# Tuning a helical minibinder against a bacterial phosphatase domain

The starting design is a 65-residue minibinder that lays two helices against a bacterial phosphotyrosine protein phosphatase I domain-containing protein. All structures and binding effects described here come from computation, not measurement.

Target sequence: MKRKFLFVCSQNKWRSPTAEQIFSERTDIDVSSAGTNNDAENPLDTEQVEWADVIVAMERQHRTKIQQRFKTAINGKKIVVLGIPDNYRFMDSDLIRLLKEKMRRHFPN

Starting binder: QNQYSMSERMLERQLKYYKKSEKELKEEIADPSVSPSMRQQLKLRLKYLQQRIRKTEAKLEAYKQ

This is the structural model for those sequences.
């Protein structure tokens, strides 16, 4: 079974869709992305949290919101915080480099 | 192995949000007040969003078989 990665930021417009796009090229994982805000492009919900094996938050605030809103669903799930600030547009080359660098140790290889 | 690991319900919800975002992106791209640089960014997002819509539709069609 492929490990399931869910990338999360606030609006699901810039950072998490970039992560979803670039890592969707991998054949050893399943990827998706969502946002913690109610007005996000793809708002995070319980089913997405339950689907994920690994939740990848761009910032600590996203992890905090996920833990507060989905306490039961996140039981036992791995949550990674990358520490990537809201400074990047979609597919920005610096963002891509940071995502690849910070995610390297979290993929099954 | 099963490439449709997401539930059909989750895929239907995801498709709904992607189509809403597609409509909003098209409207934003058409807005004359948007800078050329931002318009280029929005067009790039739209291209990849439409690719995700097609992939999601294909997964849902497989559930109906």
């Amino acid at each position: 079974m492929k490990r399931k990665f869910l990338f999360v930021c606030s609006q699901n417009k810039w950072r998490s869709p970039t992560a979803e796009q670039i890592f969707s090229e991998r054949t050893d994982i399943d990827v998706s992305s969502a946002g913690t805000n109610n007005d996000a492009e793809n708002p995070l919900d319980t089913e997405q949290v339950e689907w994920a094996d690994v939740i990848v938050a761009m910032e600590r605030q996203h992890r905090t919101k996920i833990q507060q809103r989905f306490k039961t669903a996140i039981n036992g799930k791995k949550i990674v915080v990358l520490g990537i600030p809201d400074n990047y547009r979609f597919m920005d080359s610096d963002l891509i480099r940071l995502l690849k660098e910070k995610m390297r140790r979290h993929f099954p290889n | 192995q099963n490439q449709y690991s997401m539930s059909e319900r989750m895929l239907e919800r995801q498709l709904k949000y992607y189509k809403k975002s597609e409509k909003e992106l098209k409207e934003e791209i058409a807005d004359p007040s948007v800078s050329p640089s931002m318009r280029q960014q929005l067009k790039l997002r739209l291209k990849y969003l439409q690719q995700r819509i097609r992939k999601t539709e294909a997964k849902l069609e497989a559930y109906k078989q």

The binder's first helix sets M10 against the target's Q48 and W51, and pairs R9 and R13 with the acidic patch at target D45 and E47. On the second helix, binder L44, R45 and Y48 gather around target F90, with R45 also reaching target K13, W14 and E41. Each variant is built on the running best and compared with it. Mutations always refer to the binder.

## 1. R13Q, Q14A and L44F

How would a version carrying R13Q, Q14A and L44F compare with the starting design? Its predicted affinity is lower.

On the first helix, glutamine 13 trades salt bridges to target D45 and E47 for a hydrogen bond to D45, and alanine 14 cannot hydrogen-bond to target S32. On the second, phenylalanine 44 keeps target M91 but loses F90. Any of these losses could contribute, and the starting design stays.

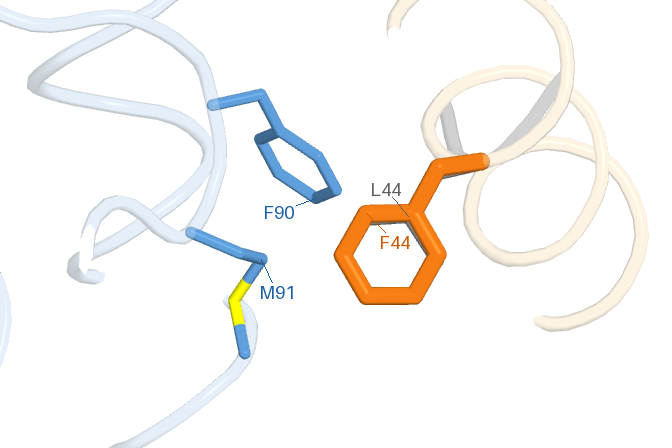
L44F beside target F90 and M91, with the old side chain gray, the new one orange and target residues blue. Only one of the repeated predictions is pictured each time, with dashes for its possible hydrogen bonds; the discussion ignores those that don't recur across predictions.

## 2. M10L and R13Y

Should M10L and R13Y go into the affinity-maturation round? No, they are predicted to undermine binding.

Leucine 10 still meets target W51 but no longer reaches Q48. Tyrosine 13 finds no lasting partner where arginine paired with target D45 and E47. Removing a positive charge from this acidic patch is a plausible cost, though the leucine may share the blame.

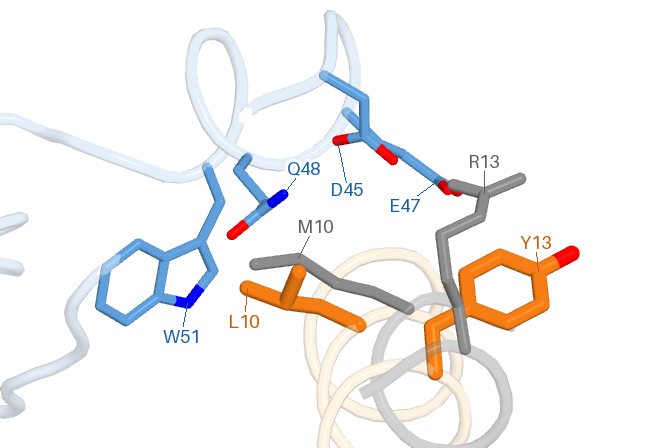
R13Y and M10L with target D45, E47, Q48 and W51.

## 3. R9M

Is R9M a good idea or a bad one? Neither, really: modelled binding holds steady.

Methionine only grazes target E47, where arginine formed a salt bridge. That bridge appears dispensable, perhaps because binder R13 also pairs with E47. The running best is unchanged.

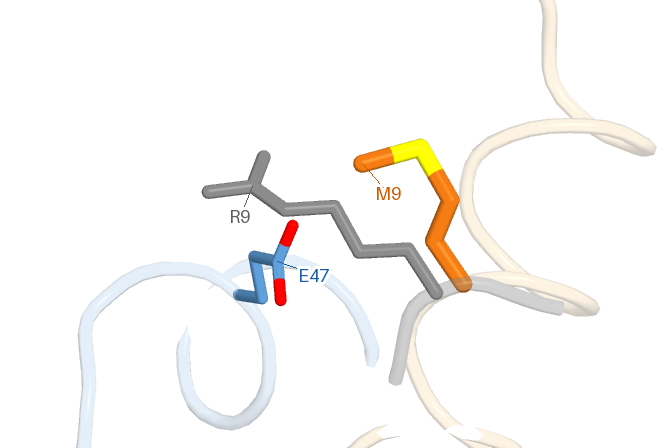
R9M next to target E47.

## 4. S37Y

Does S37Y damage binding to the target? It doesn't; predicted binding is stable.

Serine 37, on the second helix, has no consistent partner here, and the much larger tyrosine merely brushes target R89. The ring seems to find little to grip, and it is not kept.

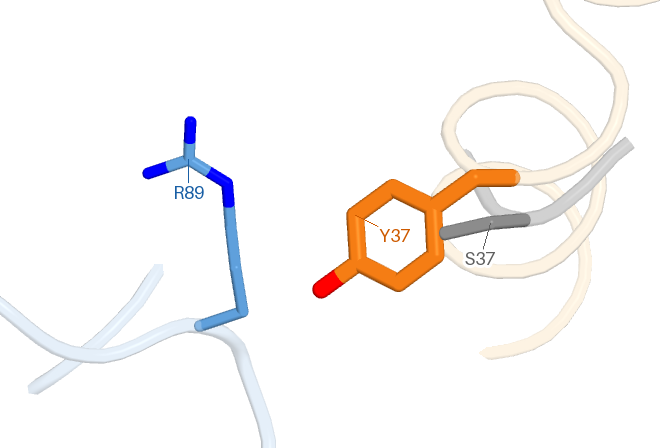
S37Y near target R89.

## 5. Y18R

Imagine changing only Y18R: how would affinity compare? It is predicted to be higher.

On the first helix, tyrosine's hydrogen bond to target E20 becomes a salt bridge. Binder R52 gives up its own bridge to E20, so the gain suggests that position 18 is a better place from which to offer that glutamate a positive charge. This variant becomes the running best.

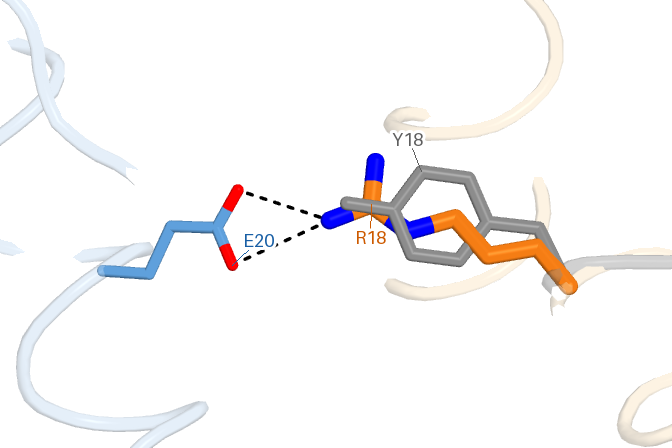
Y18R facing target E20.

## 6. L44Y and R45F

Do L44Y and R45F belong in the next round? No, the computed binding weakens.

Tyrosine 44 lies against target F90 and adds M91. Phenylalanine 45 nestles among target K13, P17, E41 and F90, but loses arginine's salt bridge to E41, its hydrogen bond to the K13 backbone and its contact with W14. Aromatic bulk probably cannot replace that polar chemistry, although the pair is not separated.

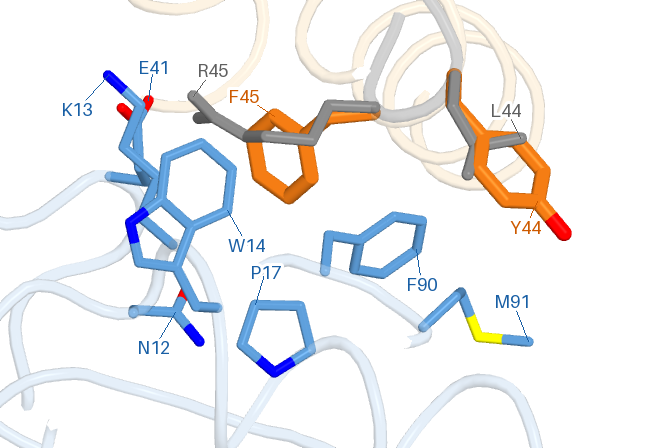
R45F and L44Y among target K13, W14, P17, E41, F90 and M91.

## 7. Y48A

Good idea or bad idea: Y48A? Neither, since predicted binding hardly moves.

Alanine still touches target F90 while letting go of target Q21, which picks up a hydrogen bond from binder Q51. That compensation may explain why so large a ring can go at no apparent cost. The running best keeps its tyrosine.

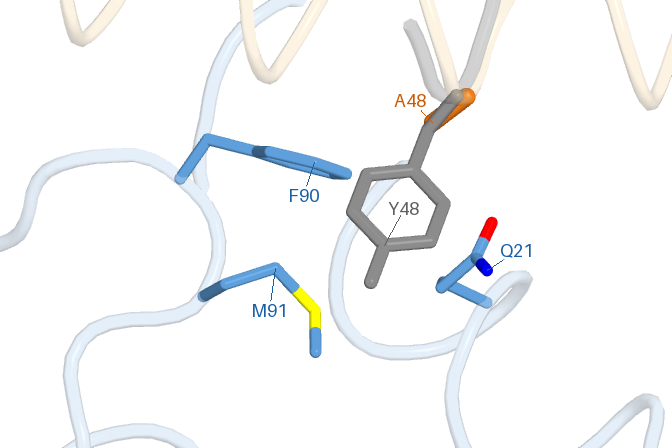
Y48A with target Q21, F90 and M91.

## 8. S5D and R45D

Do S5D and R45D harm binding? They do; binding is predicted to suffer.

In the binder's opening loop, aspartate 5 loses serine's faint contact with target K4 and W51. The aspartate at binder position 45 retains only target W14, with no salt bridge to target E41. The binder also shifts, and its L44 leaves target F90. Charge reversal at 45 is the likelier cause, given how much the arginine was doing.

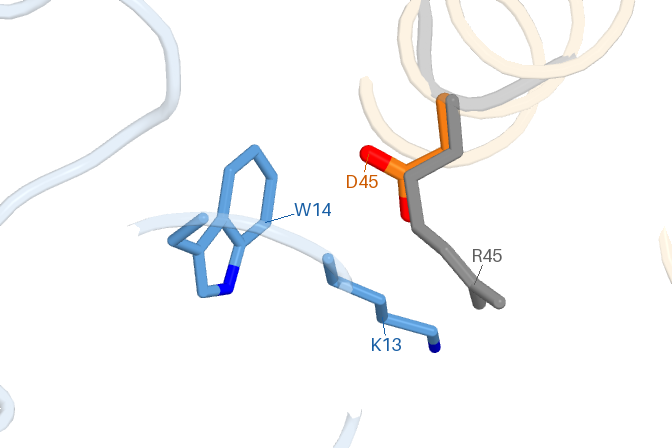
R45D near target K13 and W14, with the old binder laid onto the new pose.

## 9. R18Y and K55R

How would a binder differing only by R18Y and K55R fare? Its expected affinity is lower.

The restored tyrosine rests against target N42, and binder R52 resumes the salt bridge to target E20. Arginine 55 loses lysine's glancing contact with target S24. Together with variant 5, this points to the value of R18, which stays.

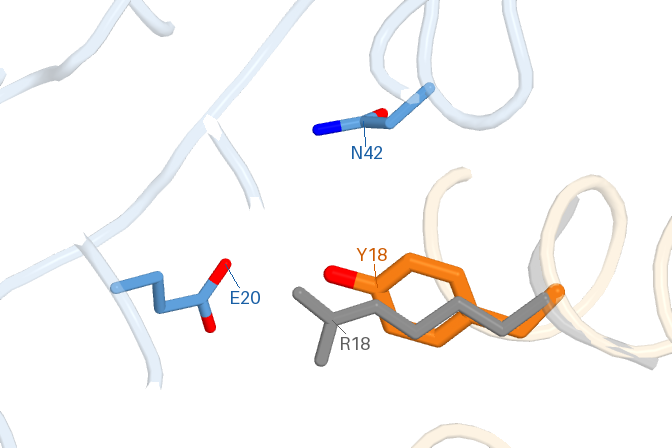
R18Y with target E20 and N42.

## 10. Y17N

Should Y17N go forward? It is optional, as predicted binding seems unaffected.

This first-helix position swaps a ring lying on target P43 for a small amide that hydrogen-bonds to target N42. The exchange looks even, and the running best stays as it is.

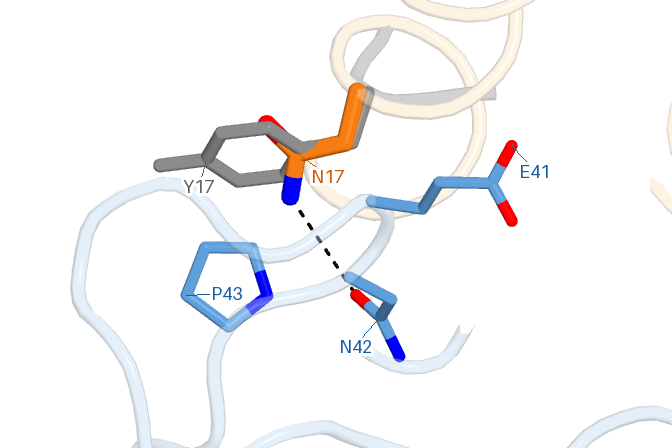
Y17N beside target E41, N42 and P43.

## 11. M6K and S21D

Are M6K and S21D a good idea? A bad one, by prediction: binding drops.

Lysine 6 abandons target W51 and only skims E50. Aspartate 21 stays against target E41, as serine did, but now puts one negative charge beside another. Repulsion is a reasonable suspect, though the lost methionine contact could also matter.

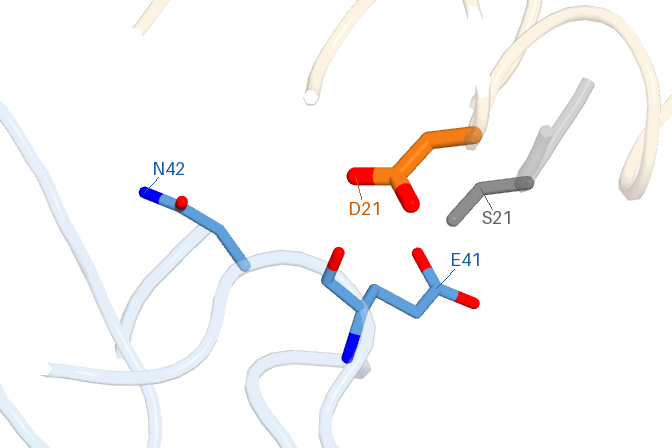
S21D next to target E41 and N42.

## 12. S5T, S7G and R13K

Do S5T, S7G and R13K damage binding? Yes, modelled binding suffers.

The two loop positions lose their light contacts, position 5 with target K4 and W51 and position 7 with target E47. The lysine at binder position 13 preserves the salt bridges to target D45 and E47, while binder Q41 and R45 lose hydrogen bonds to the target backbone. Glycine may loosen the loop, or lysine may be an imperfect substitute, but the contacts don't settle it.

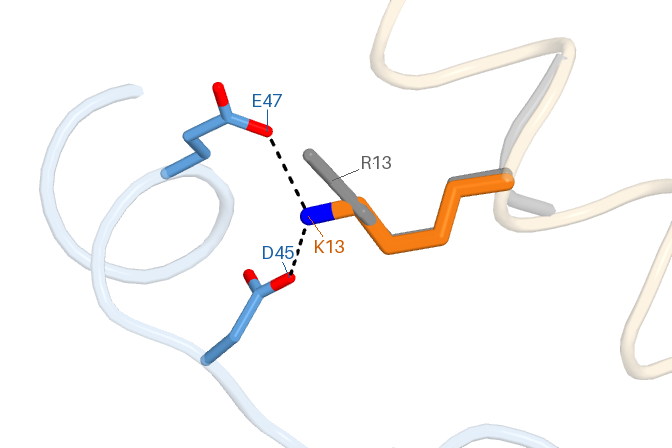
R13K with target D45 and E47.

## 13. S5T

Suppose the only difference is S5T: how does affinity compare? It is predicted to be roughly unchanged.

Threonine, like serine, sits at the fringe of target W51. It is not kept, but its neutrality suggests that variant 12's decline involves S7G, R13K or both.

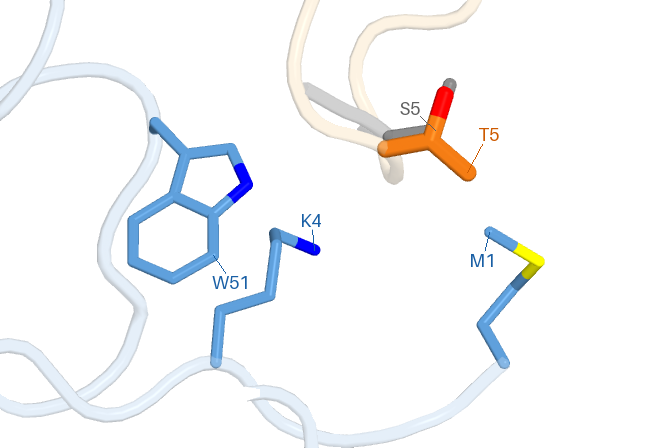
S5T near target M1, K4 and W51.

## 14. N2S, Q14I and Y17N

Should N2S, Q14I and Y17N join the maturation round? Yes, they are predicted to boost binding.

Position 2 stays clear of the target. Isoleucine 14 exchanges a hydrogen bond with target S32 for a snug fit against target N42 and Q48, while asparagine 17 hydrogen-bonds to N42 and touches target P43. Since Y17N alone was neutral, the branched, nonpolar isoleucine is the likeliest contributor, possibly in concert with it. All three enter the running best.

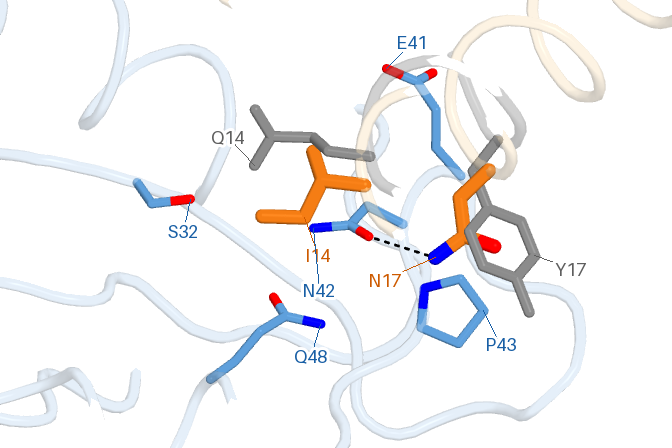
Y17N and Q14I with target S32, E41, N42, P43 and Q48.

## 15. M6R and R9Y

Good or bad for binding: M6R with R9Y? Neither; computed binding holds level.

Arginine 6 leaves target W51 for a salt bridge with E50, while tyrosine 9 replaces a salt bridge to target E47 with simple contact. The changes may offset each other, or both positions may be tolerant. Neither is kept.

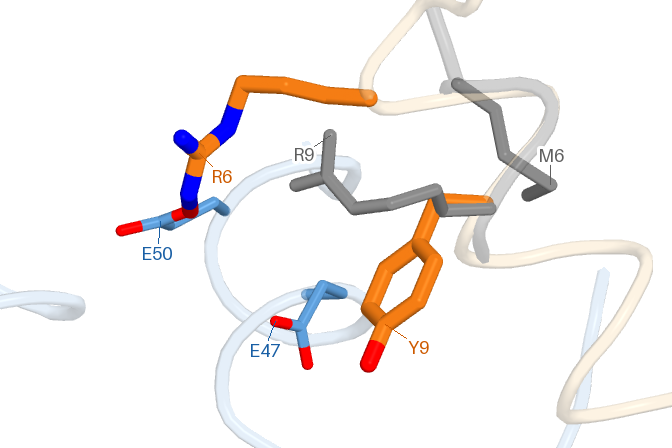
M6R and R9Y near target E47 and E50, with the old binder laid onto the new pose.

## 16. M6F, L44E and R52E

Do M6F, L44E and R52E hurt binding? They do, and the predicted loss is large.

Phenylalanine 6 keeps target W51 and adds S32. Glutamate 44 all but loses target F90, whose ring is better suited to a nonpolar neighbor. Glutamate 52 gives up salt bridges to target E20 and E41 and puts a like charge near E20. Binder I14 also loses its contacts. The new acids are the natural suspects, though their shares are unknown.

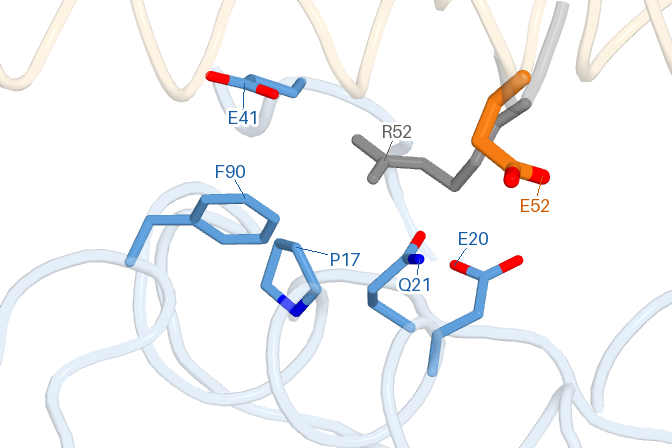
R52E with target P17, E20, Q21, E41 and F90.

## 17. I14T and R45K

How would a version with I14T and R45K compare? Its predicted affinity is lower.

The smaller, more polar threonine 14 loses target Q48 and scarcely reaches N42. Lysine 45 keeps the salt bridge to target E41 and the hydrogen bond to the target's K13 backbone, but misses target W14. With charge preserved, poorer packing at either site is a plausible explanation.

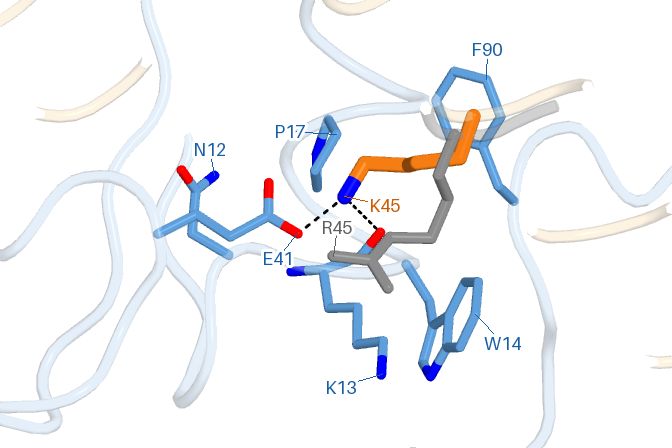
R45K among target K13, W14, P17, E41 and F90.

## 18. R9S and Q41N

Should R9S and Q41N be taken forward? Yes, they are expected to strengthen binding.

Serine 9 hydrogen-bonds to target E47 in place of a salt bridge, and binder S7 joins it. On the second helix, the shorter asparagine 41 stays against target R89 and hydrogen-bonds to the F90 backbone, while binder S37 gains hydrogen bonds to R89. Smaller polar side chains may let both regions settle closer, though neither mutation is tested alone. Both are kept.

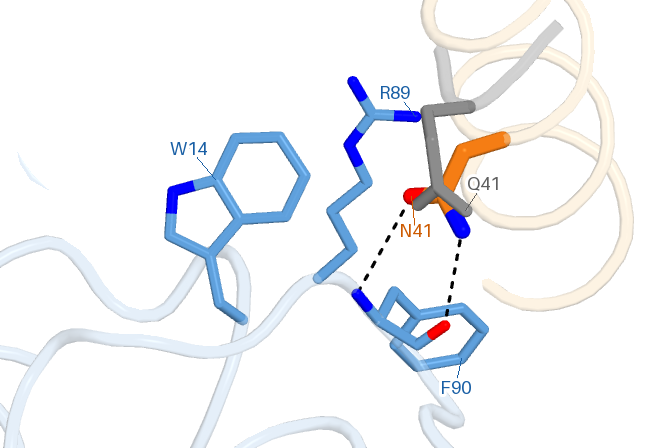
Q41N with target W14, R89 and F90.

## The resulting design

The overall best is variant 18, carrying N2S, R9S, Q14I, Y17N, Y18R and Q41N. It is predicted to bind far better than the starting design, with a confidently modelled interface.

Final binder: QSQYSMSESMLERILKNRKKSEKELKEEIADPSVSPSMRQNLKLRLKYLQQRIRKTEAKLEAYKQ

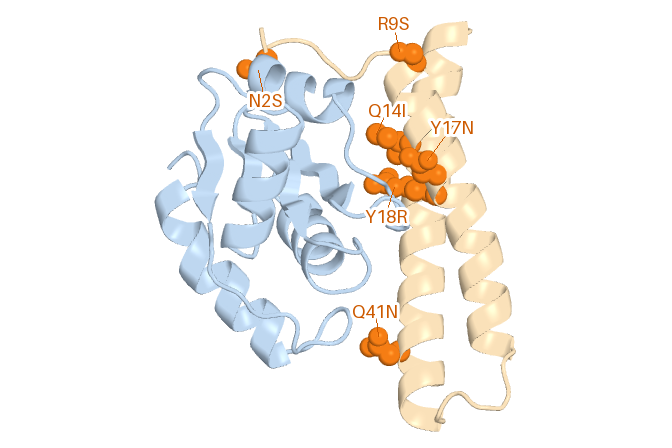
The final complex, with the target pale blue, the binder pale orange and side chains that differ from the start as orange spheres.

## What this target wants

The predictions favor positive charge at selected points on a largely acidic surface. The clearest case is binder R18 opposite target E20. They also favor keeping binder R13 by target D45 and binder R45 between target K13, W14, E41 and F90. Every variant replacing either arginine fares worse, even with lysine, although each carries other mutations too.

Around those charges, the models favor nonpolar side chains: binder M10 on target W51, I14 against target N42 and Q48, and L44 on target F90 and M91. Small polar residues suit binder positions 9 and 41, where they hydrogen-bond to target E47 and the F90 backbone. Binder positions 5, 17, 37 and 48 tolerate the single mutations tried.

The predictions argue against acids at binder positions 21, 45 and 52, near the target's glutamates, and at 44, beside its F90. Added aromatic bulk brings no predicted gain in any of these variants.